# Substitutions in a minibinder against a pentapeptide repeat protein

The target was a pentapeptide repeat-containing protein from Rhodobacterales.

Target sequence: MYAIPLVATLLLAAQNASADPNAEIRMLGNCADCAITGEDYSDRPLMGLDLSNADVSDVDFSNTSMSVAVLDGARLNGVNFDGADLRGATFVNARLSNVSFAGADLTGAVFEGAVLVDSDLSAARLCKTQLPDDAMANDGCGEN

Starting binder sequence: QEEEFEEFGSVSKKFRILIRIVAFMIENKDYNEETLKVIMEEFKELSEEEKEEFVKFIKEILQ

Folding the sequences together gives this model.
Amino acid sequence: MYAIPLVATLLLAAQNASADPNAEIRMLGNCADCAITGEDYSDRPLMGLDLSNADVSDVDFSNTSMSVAVLDGARLNGVNFDGADLRGATFVNARLSNVSFAGADLTGAVFEGAVLVDSDLSAARLCKTQLPDDAMANDGCGEN
Amino acid sequence: QEEEFEEFGSVSKKFRILIRIVAFMIENKDYNEETLKVIMEEFKELSEEEKEEFVKFIKEILQ
Repeated sequence: MYAIPLVATLLLAAQNASADPNAEIRMLGNCADCAITGEDYSDRPLMGLDLSNADVSDVDFSNTSMSVAVLDGARLNGVNFDGADLRGATFVNARLSNVSFAGADLTGAVFEGAVLVDSDLSAARLCKTQLPDDAMANDGCGEN
Repeated sequence: QEEEFEEFGSVSKKFRILIRIVAFMIENKDYNEETLKVIMEEFKELSEEEKEEFVKFIKEILQ
């Protein structure tokens, strides 16, 4: 049987995919369970990025295109989402500390069960946005 | 079935994310070529069953 060559091929593929978490910060990237600290990813196209259960500290995501990103269960500390497009992103059961959303678009975003500390959502566009307490915020829907 | 979208029991997480991105692009009429290229690359990695379900979903949305 040819198990050894197949295993080596799979290991090489897996190593390339997860050798550098920074390489997974891309559109549709899989950075679930990643640990990222002190990086600048501002202005990047990151639609559908999976950061579920990731530990993210002191990272700049300002002005990113992060529509439908998945941050469920993520722990975010000192993260900047200013001006980011976060439409449809999910933060279910995420823990946010010192996270900025100034000027971000949170239309359709989901924060069910999230814990926010020093992380003000009111500075972002809130339209059909599910808040941590199960309330729906619609202040930004067509008001301007 | 309040959260039927999250109960695609036989589909991968990648499939669920791809569906959401395509739905988002169609709703907003934002057809970026680079995004479509990445979607096509990820689509190829889906199972044949997932590919069939994906196409059915897209056809339904485009009506």

All structures and binding effects described here were predicted by computation, and none was measured in an experiment.

## 1. K13→Q + T35→A + E53→I

The predicted effect of K13→Q + T35→A + E53→I on the starting binder was positive. On binder helix 2, K13 had formed a salt bridge with target D50 and a hydrogen bond to target S52, whereas the neutral Q13 hydrogen-bonded to D50. On helix 3, A35 lay against target M27 as threonine had, and position 53 on helix 4 had no lasting contact before or after. Binder M25 also gained contact with target M47. No single substitution could be credited, and all three were carried forward as the template, the best design so far.

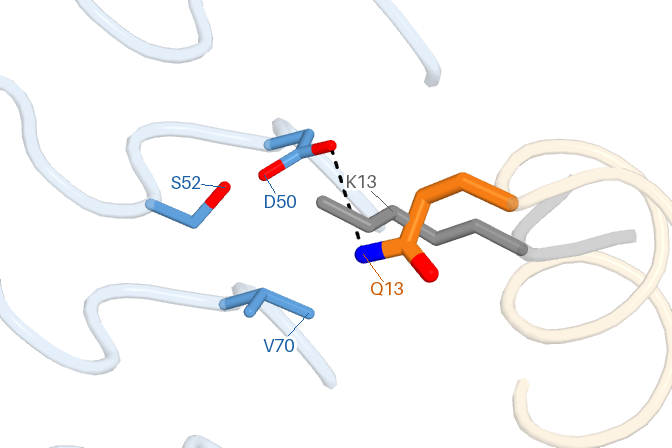
K13→Q beside target D50, S52 and V70, with the old side chain in gray, the new one in orange and target residues in blue. Dashes in these pictures mark polar contacts in a single prediction; only those that persist from model to model count as bonds in the text.

## 2. I17→A + D30→Y + A35→S

I17→A + D30→Y + A35→S was expected to reduce affinity greatly, and the binder could not be placed reliably on the target. In the template, I17 on helix 2 covered target L28, G48, D50 and V70, a patch that alanine is probably too small to fill. Tyrosine removed the charge with which binder loop residue D30 had paired with target R87, and serine put a polar group where A35 had met target M27. Any of these could have contributed, and the template was kept.

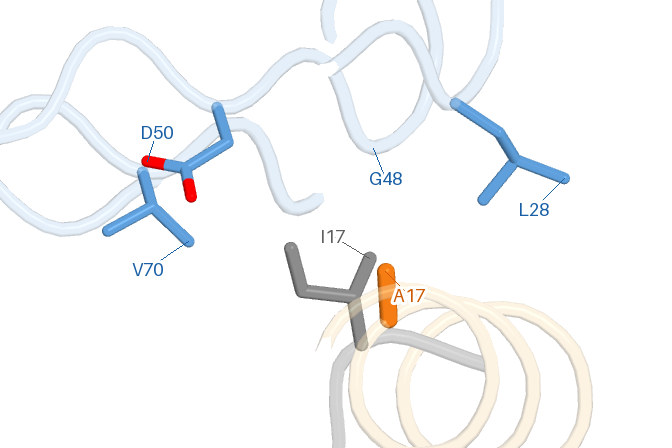
I17→A with target L28, G48, D50 and V70.

## 3. F8→Y + D30→I + V38→P

For F8→Y + D30→I + V38→P, the predicted effect was strongly negative, with no dependable bound structure. Binder V38 had rested against target M27 and L28. Proline lacks the backbone amide hydrogen that a helix uses for hydrogen bonding, so it may have distorted helix 3. Isoleucine at position 30 could not keep the salt bridge to target R87, while F8 on binder helix 1 had made no persistent contact.

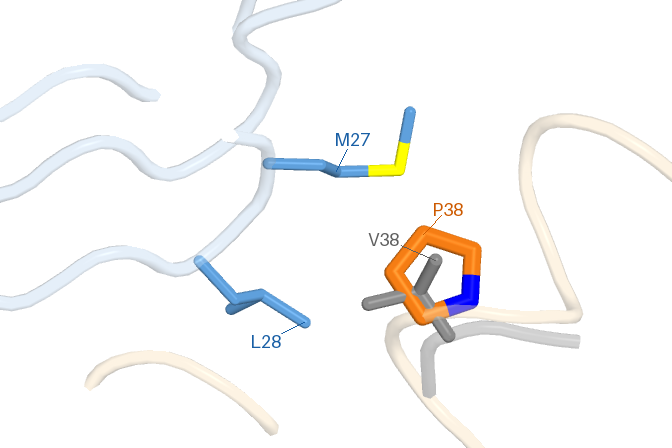
V38→P, overlaid on the template's pose, with target M27 and L28.

## 4. E34→G

The single substitution E34→G had a large negative predicted effect and left the binding arrangement uncertain. E34, on binder helix 3, had only grazed target M27 and P45, so lost contacts hardly explained the result. Glycine's flexibility may instead have destabilized the helix that carried A35 and V38 to the target.

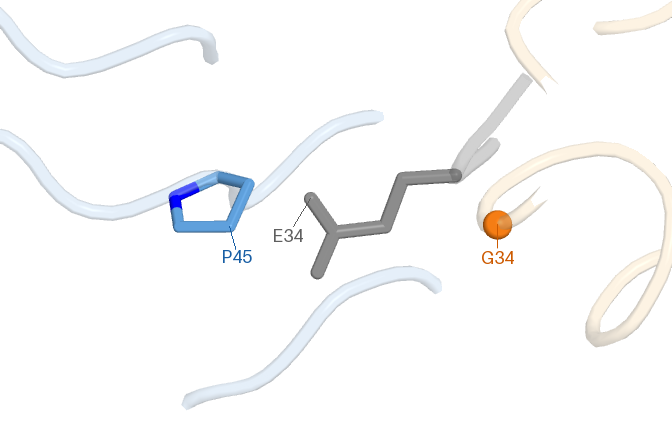
E34→G near target P45.

## 5. L18→M

L18→M was expected to enhance affinity. At this position on binder helix 2, both leucine and methionine lay against target L28. Elsewhere, binder E34 settled against target M27, while binder M25 lost contact with target M47. Methionine is hydrophobic like leucine but longer and unbranched, which may have allowed a better fit around L28. This design became the template.

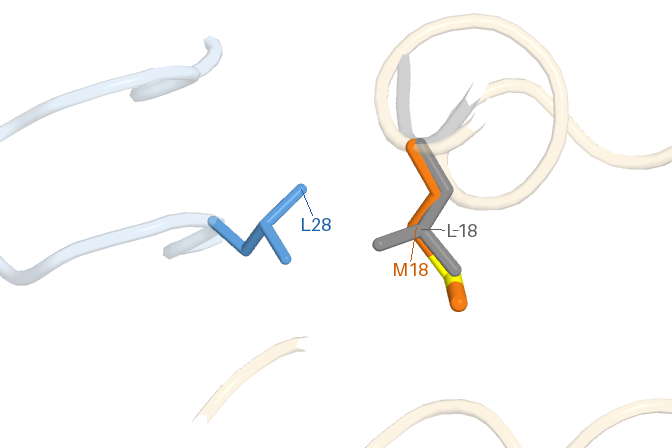
L18→M next to target L28.

## 6. R20→K + F24→L + E34→T

With R20→K + F24→L + E34→T, the predicted effect was strongly negative, and no trustworthy complex emerged. On binder helix 2, R20 had leaned on target V68 and hydrogen-bonded to the backbone of target G88, while F24 had covered target M47, S67, V68 and R87. Lysine keeps arginine's charge without its reach, and leucine stays hydrophobic without phenylalanine's broad ring, so shape may have mattered. Threonine also shortened the side chain that had met target M27 and P45.

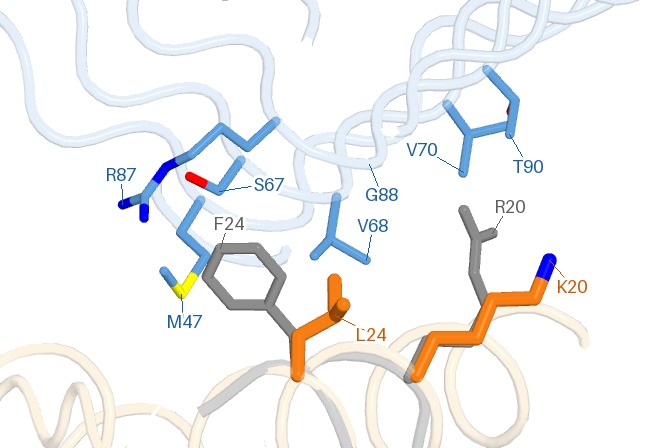
F24→L and R20→K, overlaid on the template's pose, with target residues including M47, V68, R87 and G88.

## 7. I21→T + F24→Y + D30→E

I21→T + F24→Y + D30→E was expected to reduce affinity sharply, and its contacts could not be assigned with confidence. I21, on binder helix 2, had sat among target L28, M47, G48 and V68, nonpolar surroundings that probably suited threonine's hydroxyl poorly. Tyrosine added another hydroxyl at position 24. Glutamate preserved the charge of binder D30, but its extra length may have disturbed the pairing with target R87.

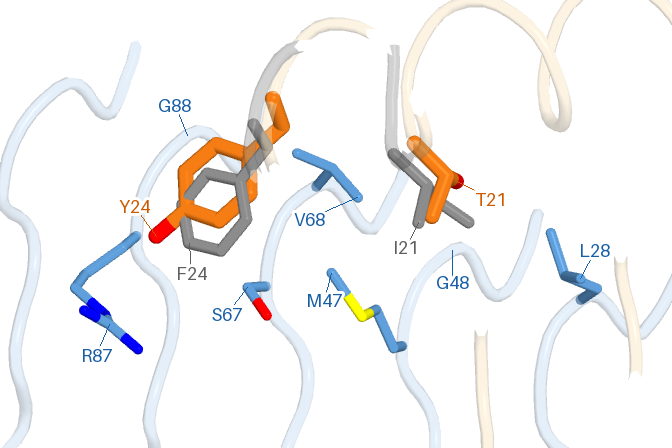
F24→Y and I21→T with target residues including L28, M47, V68 and R87.

## 8. I17→F + E34→R + E42→R

A large negative effect was predicted for I17→F + E34→R + E42→R, whose position on the target remained unresolved. In the template, E42 on helix 3 formed a salt bridge with target R26, so arginine would have replaced attraction with repulsion. Phenylalanine may have been too bulky for the site of binder I17 over target G48 and V70. The charge at binder position 34, beside target M27 and P45, was reversed as well.

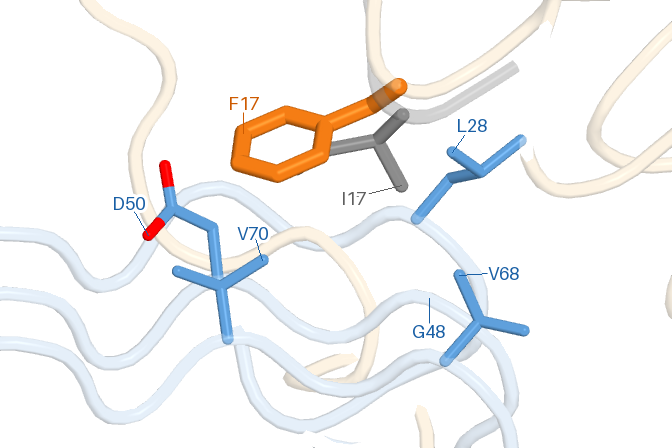
I17→F, overlaid on the template's pose, with target L28, G48, D50, V68 and V70.

## 9. R20→E

On its own, R20→E was expected to reduce affinity. The binder lost its hydrogen bond to the backbone of target G88, and E20 only brushed target V68. Arginine can lay its long stem along a hydrophobic neighbor while donating a hydrogen bond to a backbone carbonyl. Glutamate is shorter and cannot donate that bond, which plausibly explained the loss.

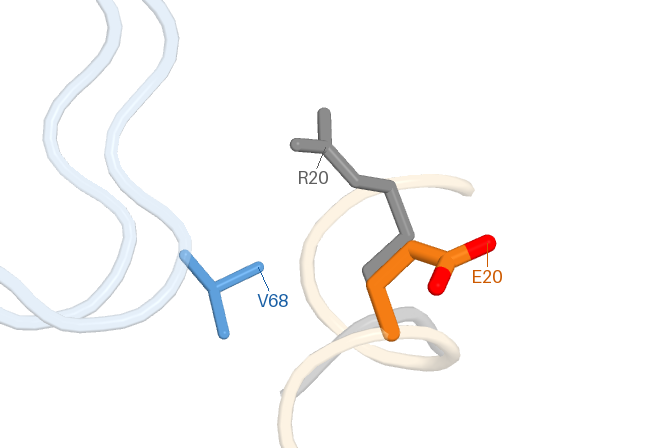
R20→E beside target V68, with the template overlaid on the new pose.

## 10. K14→R + R20→M + E42→T

The predicted effect of K14→R + R20→M + E42→T was strongly negative. Binder M20 kept the contact with target V68 but lost the hydrogen bond to target G88. Binder T42 gave up the salt bridge with target R26 and only skimmed target L28. On helix 2, R14 stayed close to the like-charged R26, as lysine had. The lost polar interactions were a likely cause, although their separate costs could not be told apart.

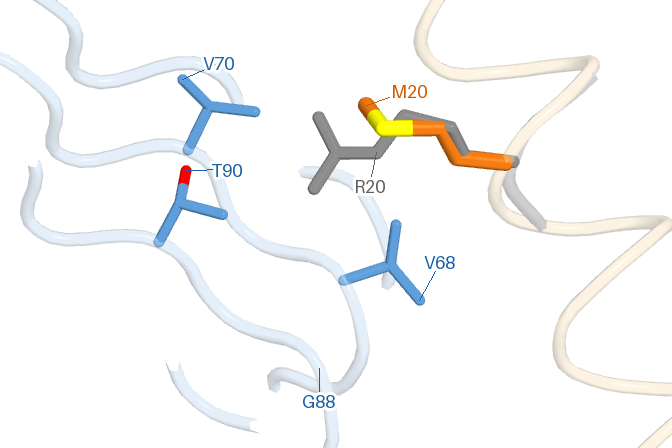
R20→M with target V68, V70, G88 and T90.

## 11. I17→L + R20→D + F24→A

Together, I17→L + R20→D + F24→A were expected to reduce affinity greatly, and they yielded no reliable binding geometry. All three lay on the target-facing side of binder helix 2. Alanine removed the ring that had spanned target M47, S67, V68 and R87, and aspartate could not reproduce arginine's bond to target G88. Leucine branches differently from isoleucine and may have fitted less well over target G48 and V70.

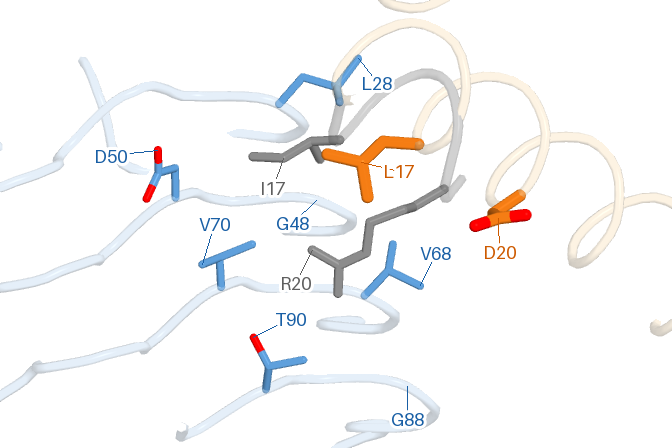
I17→L and R20→D with target residues including G48, D50, V68, V70 and G88.

## 12. K14→R + M18→N + R20→E

K14→R + M18→N + R20→E had a strongly negative predicted effect, leaving the bound structure in doubt. R20→E alone had been less damaging, which suggested that one or both of its companions added to the loss. Asparagine put a short polar side chain where binder M18 had met the hydrophobic target L28, and arginine retained a positive charge at a position near target R26.

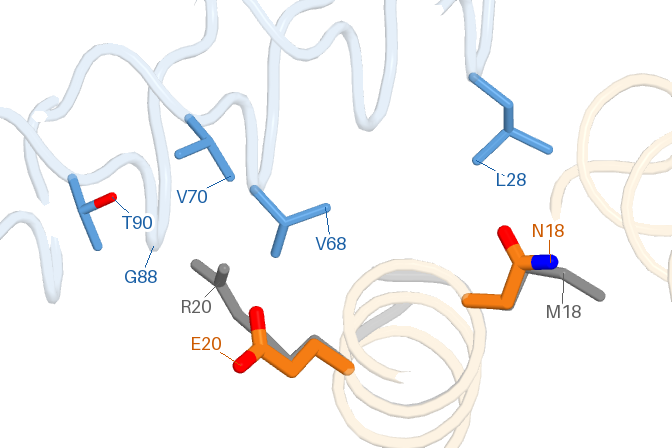
R20→E and M18→N with target L28, V68, V70, G88 and T90.

## 13. Q13→Y

For Q13→Y, the predicted effect was large and negative, and the binder found no well-defined placement. In this template, Q13 no longer hydrogen-bonded to target D50 and made only glancing contact with it and with target V70. Such light contacts did not explain the result, though there may have been too little room for an aromatic ring.

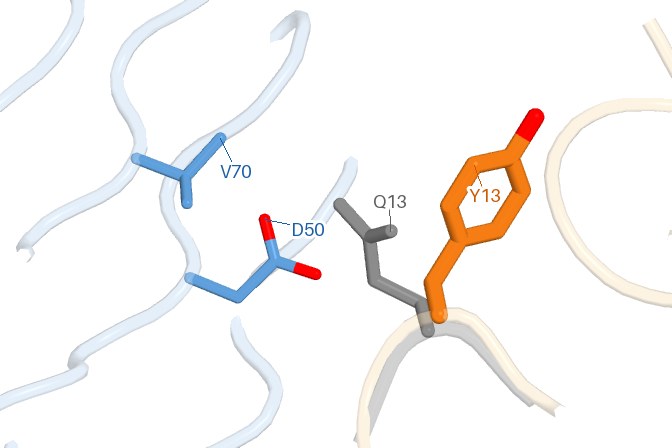
Q13→Y, overlaid on the template's pose, with target D50 and V70.

## 14. E42→Y

E42→Y was expected to reduce affinity sharply. Binder Y42 hydrogen-bonded to target R26 and rested against target L28, but the salt bridge to R26 was gone. The new contacts apparently did not compensate. Because this substitution stood alone, it offered the clearest sign that a negative charge was favored at position 42.

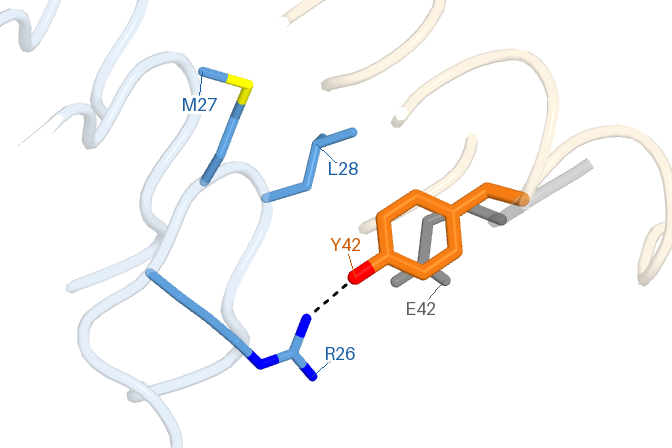
E42→Y with target R26, M27 and L28.

## 15. I21→L + L36→I + V38→A

I21→L + L36→I + V38→A had a positive predicted effect. Binder L21 kept isoleucine's contacts with target L28, M47 and V68, though not with G48. On helix 3, A38 still met target M27 but no longer reached L28, and position 36 made no lasting contact in either form. Binder loop residue N32 gained contact with target M47. The helices may have settled differently against this hydrophobic surface, but no substitution was isolated as the cause. All three entered the template.

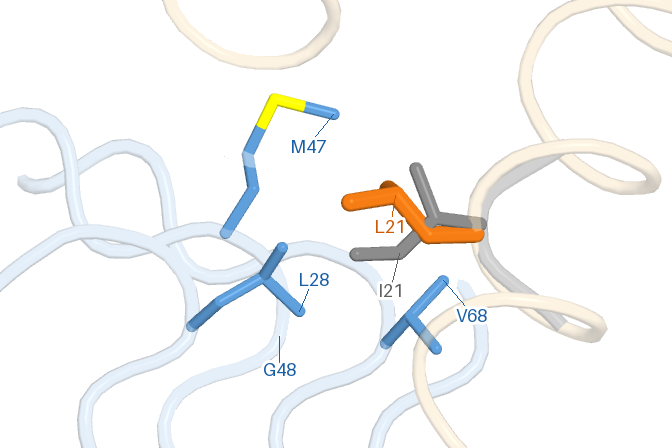
I21→L with target L28, M47, G48 and V68.

## 16. I17→L + R20→H + N32→F

I17→L + R20→H + N32→F was expected to reduce affinity greatly, and the modelled complex was unreliable. Histidine was probably too short to keep the bond from binder R20 to target G88. Leucine reshaped the side chain over target G48, D50 and V70, and phenylalanine may have crowded the place where binder N32 had met target M47. None was retained.

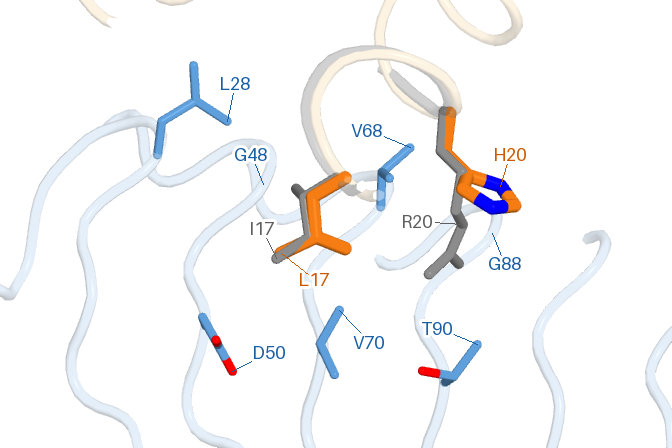
I17→L and R20→H, overlaid on the template's pose, with target residues including G48, D50, V68, V70 and G88.

## The final design and what the predictions favored

Design 15 was the best overall, with a strongly positive predicted effect relative to the start. It carried K13→Q + L18→M + I21→L + T35→A + L36→I + V38→A + E53→I.

Final binder sequence: QEEEFEEFGSVSQKFRIMIRLVAFMIENKDYNEEAIKAIMEEFKELSEEEKEIFVKFIKEILQ

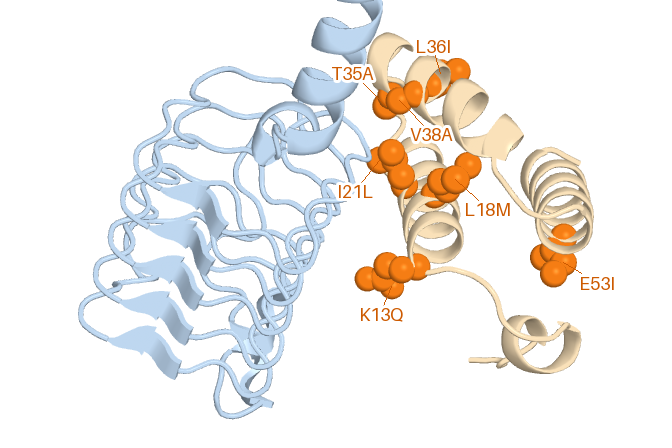
The final complex, with the target in pale blue, the binder in pale orange and side chains that differ from the start as orange spheres.

The predictions favored a hydrophobic face on binder helix 2 set against the target's loops: isoleucine at 17 over target G48, D50 and V70, methionine at 18 against L28, leucine at 21 among L28, M47 and V68, and phenylalanine at 24 across M47, S67, V68 and R87. On helix 3, alanines at 35 and 38 sufficed against target M27, while binder I39 met target L28. Among these positions, only 18 was tested alone.

Around that core, the predictions favored arginine at 20 to reach the backbone of target G88 and glutamate at 42 to pair with target R26. Aspartate at 30, paired with target R87, had weaker support because it was only changed in combination. They disfavored tyrosine at 13 or 42, glutamate at 20 and glycine at 34. The combined substitutions also suggested avoiding proline in helix 3, polar side chains at 18 and 21, and changes of size or shape at 17 and 24.